# Fitting a helical minibinder to a metal/formaldehyde-sensitive repressor

How do you cover a helical surface where greasy side chains lie next to charged ones? The nonpolar groups need close-fitting neighbors, while polar groups need new partners for the water they give up. That is the problem posed by this site on a metal/formaldehyde-sensitive transcriptional repressor from Pseudomonadota.

The target sequence: MAHAVAEKQKLLNRVRRLRGQVDAIERALIADESCGDVMRIVTATRGAINGIMAEVVNGHIQAHMVDANRTPTEAERNAALELVDVLHTYIK

The starting binder, 68 residues long: MSELDLFLEIIDELAEGVRNDYREAARLAKASGEEVDEEEIEEYADEADRRITTAGGRFYRARKEAEQ

The predicted pose of the binder on its target:
């Protein structure tokens, strides 16, 4: 219970930061900032969305590993751990 | 489409998105005057796509086989 609430709060905090980034795009456009400056904010915003997706995916993997229907096989455990490790390596 | 099938599709789309984001960041950095090794970044981006896609596929197959 408390662990699931803490994970939800971490995701909500990431979403709040993303909203601030979207607001920054709007402010840059209103201020007529250069195309290059707007593109930099947009690129960073897209990276933040990827970070949120990686955390959602990692949570989904964990939920499937605790499925009460059966015990995961060794192959399932190893593949899940590898996928989580690869996502953390390449998605910041 | 099954839930597992959708999960694999999401992983594949994430891998492609990560590859494209690395390439875009490198192009923007170069355009701003930064010294960027574009070939090295492209190789890293392709590796990220390949590694994530491969790990996703292995997870999918392991789940499918365990359910047979």
């Amino acid at each position: 219970m408390a662990h699931a609430v803490a994970e939800k709060q971490k995701l909500l905090n990431r979403v709040r930061r993303l909203r601030g980034q979207v607001d920054a795009i709007e402010r840059a456009l209103i201020a007529d900032e250069s195309c290059g400056d707007v593109m930099r904010i947009v690129t960073a915003t897209r990276g933040a969305i990827n970070g949120i997706m990686a955390e959602v995916v990692n949570g989904h993997i964990q939920a499937h590993m605790v499925d009460a229907n059966r015990t995961p096989t060794e192959a399932e455990r190893n593949a899940a751990l590898e996928l989580v490790d690869v996502l953390h390596t390449y998605i910041k | 489409m099954s839930e597992l099938d959708l999960f694999l599709e999401i992983i594949d789309e994430l891998a492609e998105g990560v590859r494209n984001d690395y390439r875009e960041a490198a192009r923007l950095a170069k355009a701003s005057g930064e010294e960027v090794d574009e070939e090295e970044i492209e190789e890293y981006a392709d590796e990220a796509d390949r590694r994530i896609t491969t790990a996703g596929g292995r997870f999918y197959r392991a789940r499918k086989e365990a359910e047979q």

All structures and binding effects here are computed, and none has been tested by experiment.

The binder presents two helices. The first runs past target M39, R46, N50, M53 and V57. The second lies along target E76, L83, V86 and Y90. Each mutant carries one or more replacements in the binder and is compared with the running best, initially the starting design.

## Along the second helix

What happens with I52V/A62S/R63V?

Prediction: The modelled interface deteriorates. Binder I52 rests against target V86, L87 and I91, whereas the shorter valine reaches only V86. Binder S62 loses alanine's contact with target A75, and V63 gives up arginine's hydrogen bond to target H64 and salt bridge to E76. Any of these losses could contribute.

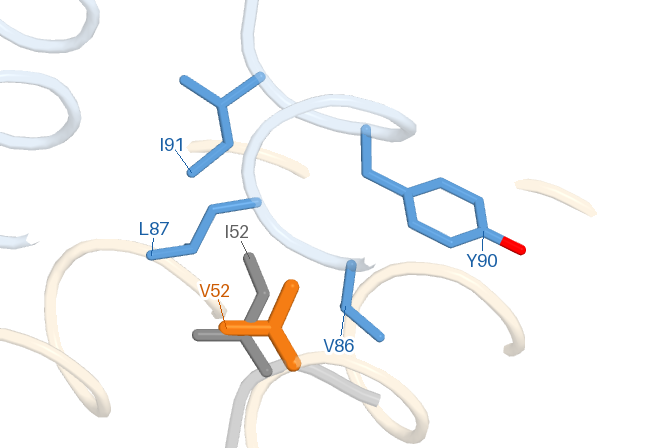
I52V beside target V86, L87, Y90 and I91, with the old side chain gray, the new one orange and target residues blue. Here and below, any dashes link polar atoms that lie close in one sampled model; some don't hold up in repeat predictions, and the text doesn't count them.

How does Y22D/E47K/A66R fare?

Prediction: It is inferior by the score. Binder Y22 and E47 hydrogen-bond to target Y90, the former through the target's backbone. Binder D22 has no steady partner, and K47 only grazes Y90. Binder R66 gains salt bridges to target D67 and E76, but sits near the like-charged R70. The new ion pairs apparently do not cover the combined costs.

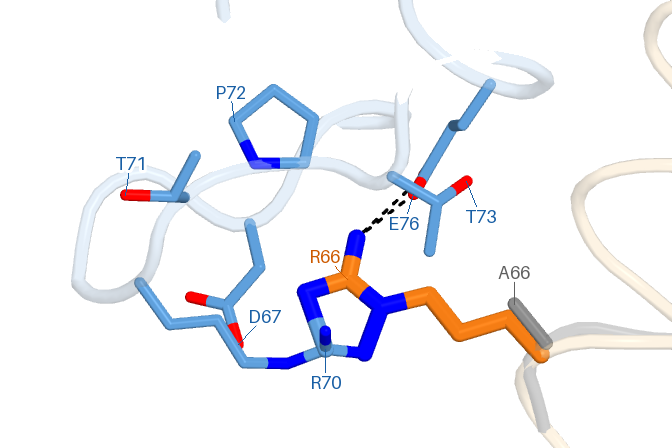
A66R with target D67, R70 and E76.

What does A48F/A55K/A66S do?

Prediction: The interface deteriorates sharply, and no reliable bound arrangement emerges. The three binder alanines originally meet target Y90, L83 and E76, respectively. A bulky ring at 48 or a charge at 55 could disrupt a close nonpolar fit, but there are no trustworthy new contacts to check. The starting design remains the running best.

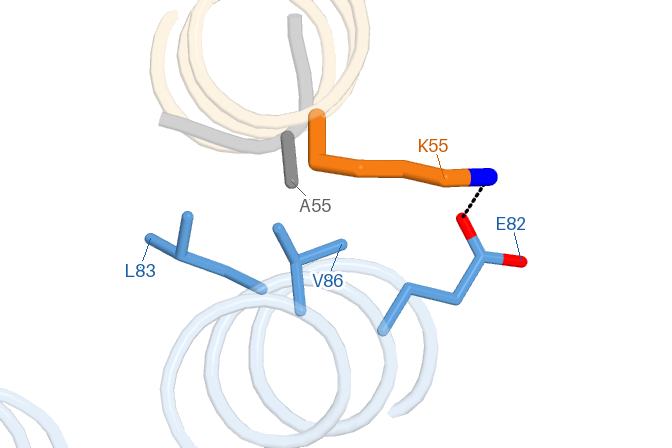
A55K near target E82, L83 and V86.

What comes of adding a hydroxyl with F59Y?

Prediction: The modelled interface improves. Tyrosine keeps phenylalanine's contacts with target A79, A80 and L83 and also reaches I61. No hydrogen bond to the target appears for the hydroxyl, so fuller packing is the likelier explanation. Elsewhere, binder E24 settles against target T43, while binder R63 loses its salt bridge to target E76. F59Y is carried forward.

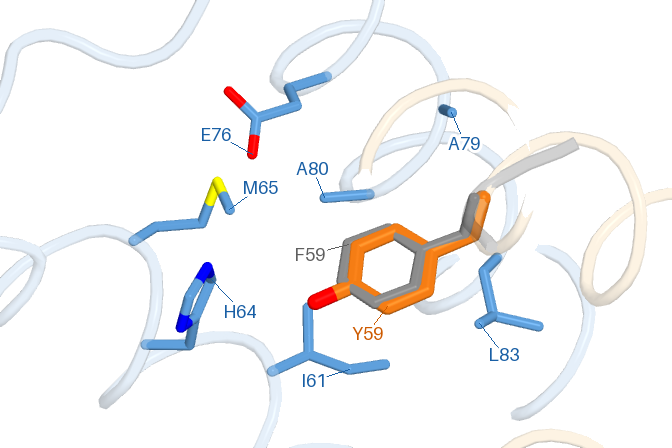
F59Y among target I61, A79, A80 and L83.

And what of a hydroxyl introduced by I52T?

Prediction: This mutant is inferior by the score. Threonine only brushes target L83, V86 and L87, where isoleucine fits against V86, L87 and I91. It is both shorter and more polar, and probably leaves this hydrophobic patch underfilled. That agrees with the reduced reach of valine seen earlier.

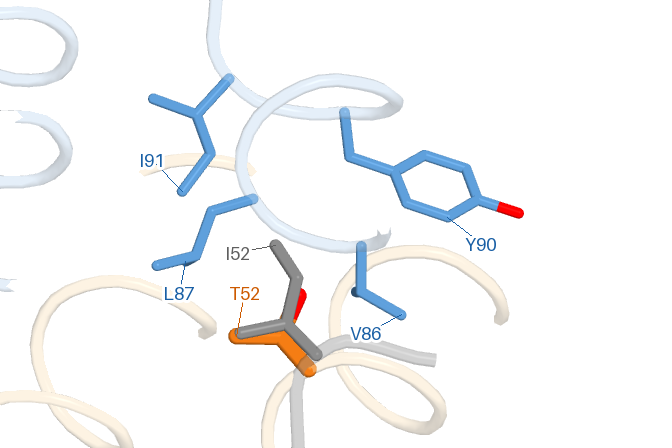
I52T facing target V86, L87, Y90 and I91.

## The edges of the site

What is the effect of L28R?

Prediction: The modelled interface deteriorates. Binder L28 lies against target M39 and T43, and arginine trades that packing for a hydrogen bond to the backbone of target R40. Binder D21 also loses its salt bridge to target R46 and its hydrogen bond to N50. Despite some gains around target Y90, the exchange seems to unsettle the first helix.

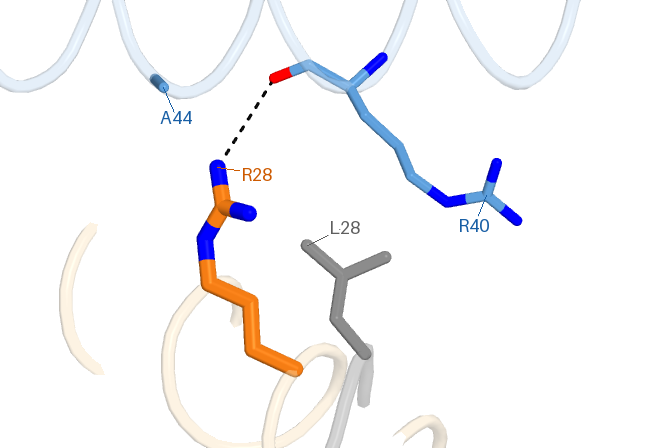
L28R near target R40 and A44, with the old binder laid onto the new pose.

How does the site respond to the charge reversal R63E?

Prediction: The result is inferior to the running best. Glutamate preserves a hydrogen bond to target H64, but brings a negative charge close to target E76, so repulsion is a plausible cost. More distant packing is lost too, including that of binder I52 on target I91.

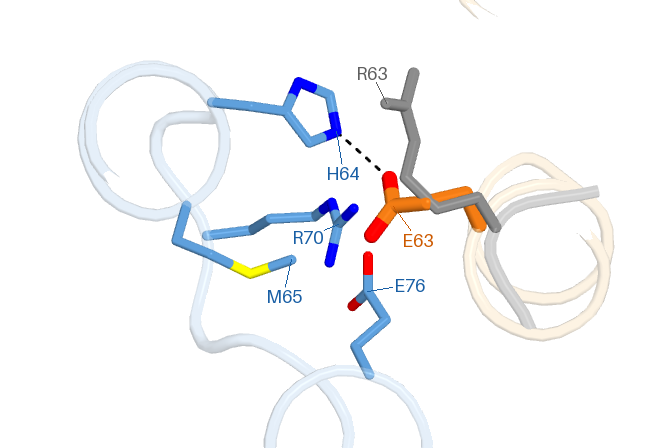
R63E near target H64, R70 and E76.

## Around target Y90 and N50

What changes with A48L?

Prediction: The interface deteriorates in the model. Leucine touches target Y90 just as alanine does, and gains no further partner. Meanwhile binder Y22 loses its hydrogen bond to the Y90 backbone, and binder I11 loses target V57. The extra bulk may be holding the surfaces apart.

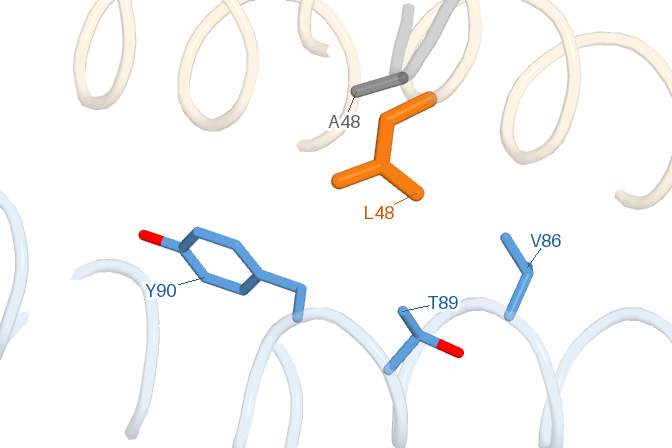
A48L beside target V86, T89 and Y90.

Where does A25L/R51E/E67R land?

Prediction: It is far inferior by the score. Binder L25 makes firmer contact with target T43 than alanine does, while position 67 stays marginal, near target R70. Binder E51 keeps target Y90 but loses V86, a reminder that arginine's long chain supplies packing as well as charge. These modest contact changes do not explain so large a drop.

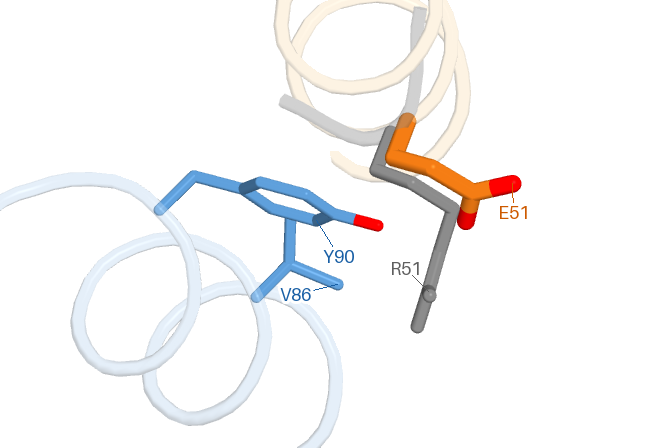
R51E with target V86 and Y90.

What follows from G17S?

Prediction: The modelled interface improves. Glycine scarcely meets target N50, whereas serine hydrogen-bonds to it. A small hydroxyl suits this amide partner, and replacing a flexible glycine may also steady the helix. In addition, binder R51 gains a hydrogen bond to target Y90, and binder E67 a salt bridge to target R70. G17S joins F59Y in the running best.

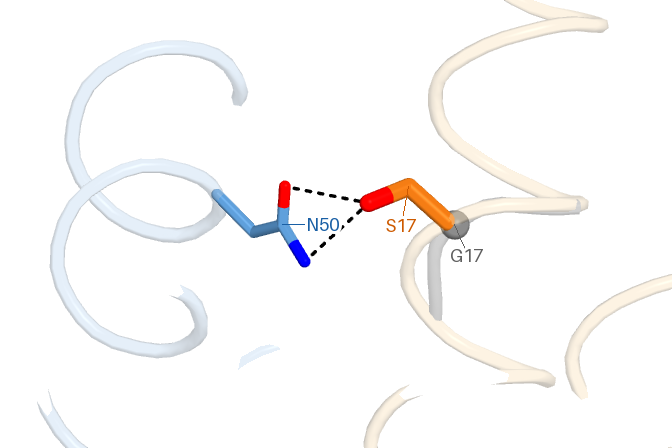
G17S next to target N50.

## The first helix and the patch around target L83

How does F7L/D21S/R63V compare?

Prediction: It is inferior by the score. Binder L7 keeps target V57 and H60 but no longer reaches I61. Binder S21 retains the hydrogen bond to target N50 without aspartate's salt bridge to R46. Binder V63 touches target E76 but cannot hydrogen-bond to H64, and the bridge from binder E67 to target R70 disappears. The cost cannot be assigned to one replacement.

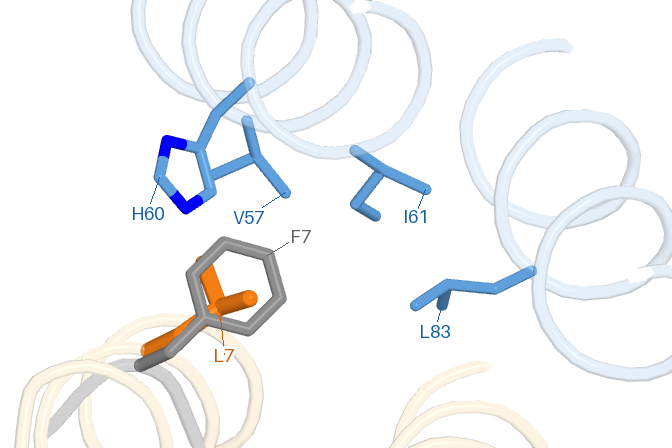
F7L among target V57, H60, I61 and L83.

What does the model make of A25D/Y59M/A62E?

Prediction: The interface deteriorates greatly. Binder D25 loses alanine's faint contact with target T43. Binder M59 keeps target A79, A80 and L83 and exchanges I61 for M65. Binder E62 still touches target A75 and E76, now placing an acid beside an acid. Binder E24 also loses a salt bridge to target R46. Both the missing ring and the added charges are possible causes.

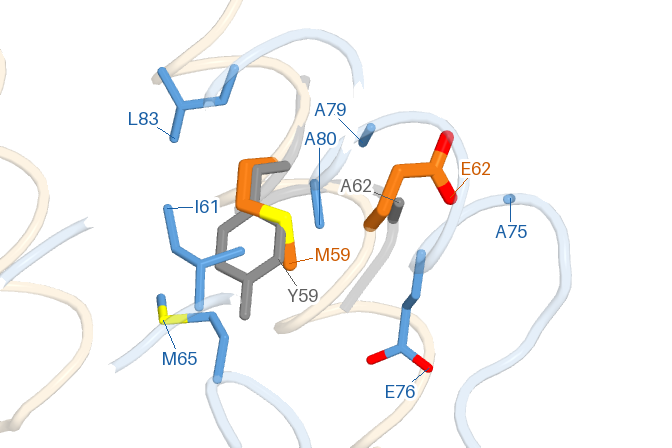
Y59M and A62E with target I61, M65, A75, E76, A79, A80 and L83.

What about Y59A on its own?

Prediction: This mutant falls far below the running best by the score. Tyrosine spans target I61, A79, A80 and L83, while alanine only skims M65, A79 and L83. Contacts along the first helix shift as well. Since this is a single replacement, it is good evidence that a large side chain here anchors the modelled complex.

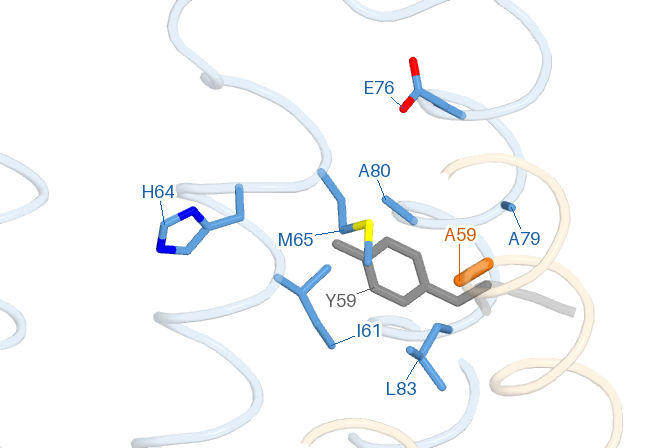
Y59A facing target I61, A79, A80 and L83.

How does the interface respond to F7L/D21S/E24D?

Prediction: The mutant is superior by the score. Binder L7 again keeps target V57 and H60 and loses I61. This time binder S21 hydrogen-bonds to both target R46 and N50, while D24 keeps glutamate's salt bridge to R46 without its packing on T43. Binder E3 also gains contact with target H60.

The earlier F7L/D21S/R63V mutant shares two of these replacements, so the difference lies in adding E24D, keeping R63, or both. Shorter polar side chains may fit well together around target R46, but no replacement earns the credit alone. All three are carried forward.

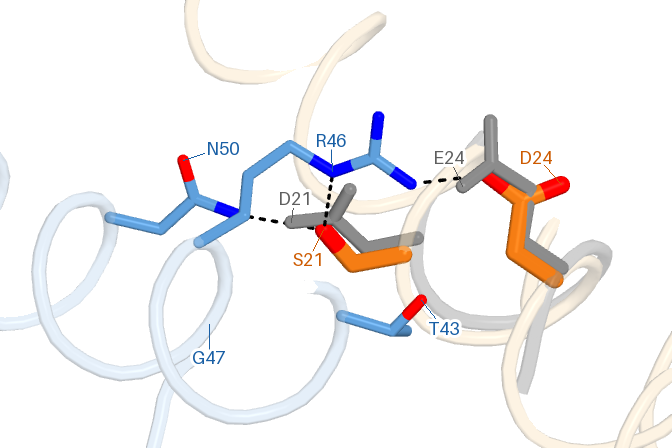
D21S and E24D beside target T43, R46, G47 and N50.

## From the rim to the nonpolar center

What results from S32R/A48I/R63Y?

Prediction: The modelled interface deteriorates severely. Serine 32 of the binder hardly reaches target R40, and arginine there gains a salt bridge to target D37 while approaching R40's positive charge. Binder I48 still contacts target Y90, but binder Y22 loses its backbone hydrogen bond, as it does with A48L. Binder Y63 loses arginine's bond to target H64 and makes only glancing contacts. Several costs probably add up.

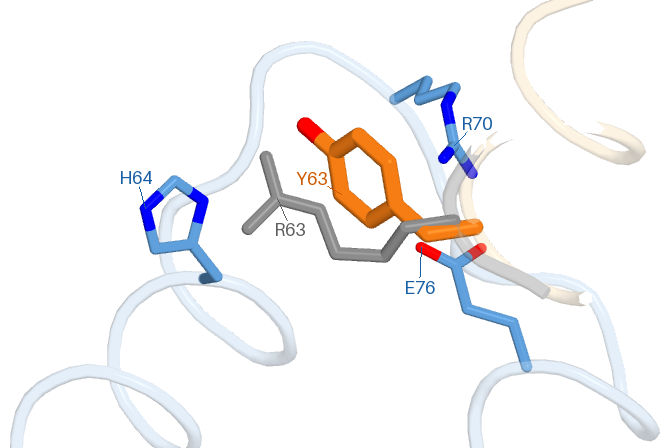
R63Y near target H64, R70 and E76.

What does I52E do?

Prediction: It is greatly inferior by the score, with no dependable binding pose. Isoleucine here meets target V86, L87 and I91. In that position a carboxylate would have to shed water with no positive partner among those residues, which probably makes it costlier than threonine.

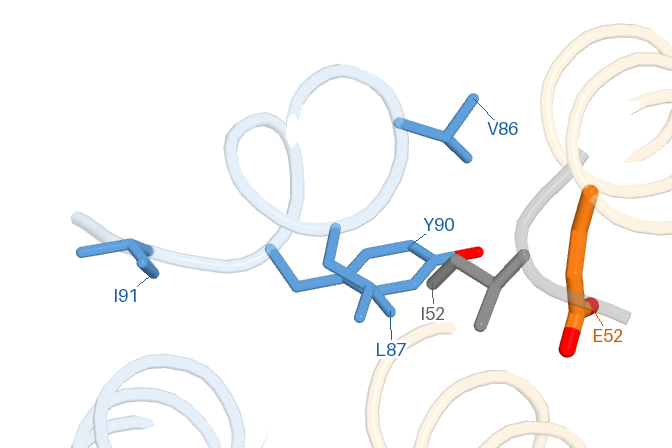
I52E at the patch formed by target V86, L87, Y90 and I91.

## What this target wants

The best design overall carries F7L/G17S/D21S/E24D/F59Y. It is far superior to the start by the score, and its interface is predicted with confidence.

Its sequence: MSELDLLLEIIDELAESVRNSYRDAARLAKASGEEVDEEEIEEYADEADRRITTAGGRYYRARKEAEQ

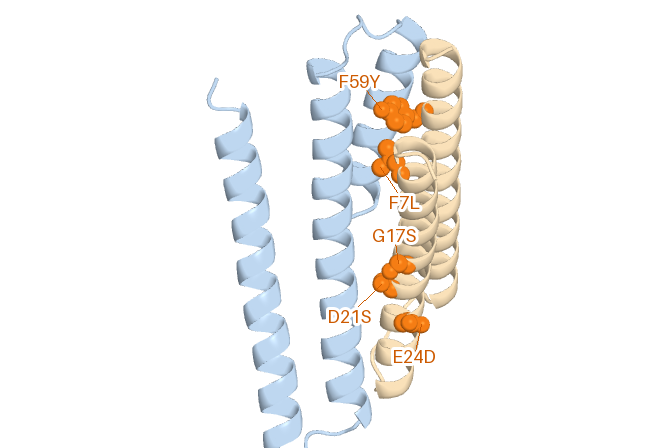
The whole final complex, with the target pale blue, the binder pale orange and side chains that differ from the start as orange spheres.

The predictions favor two nonpolar anchors on the binder's second helix: isoleucine at 52 against target V86, L87 and I91, and a large aromatic at 59, preferably tyrosine, against target I61, A79, A80 and L83. Alanine suits binder position 48, beside target Y90, which is also held by hydrogen bonds from binder Y22, E47 and R51.

On the first helix, binder L7, I10, I11 and L14 cover the stretch from target M53 to H60, although only position 7 was varied. Small polar side chains are favored opposite target N50 and R46: serine at 17 and, as a combination, serine at 21 with aspartate at 24. At the edges, the models prefer leucine at binder position 28, against target M39, and arginine at 63, bonded to target H64.

The predictions argue against shrinking either anchor, putting a polar or charged group at binder position 52, enlarging position 48, or placing an acid at 63 beside target E76. They also caution against trading established packing for a new polar contact at the rim.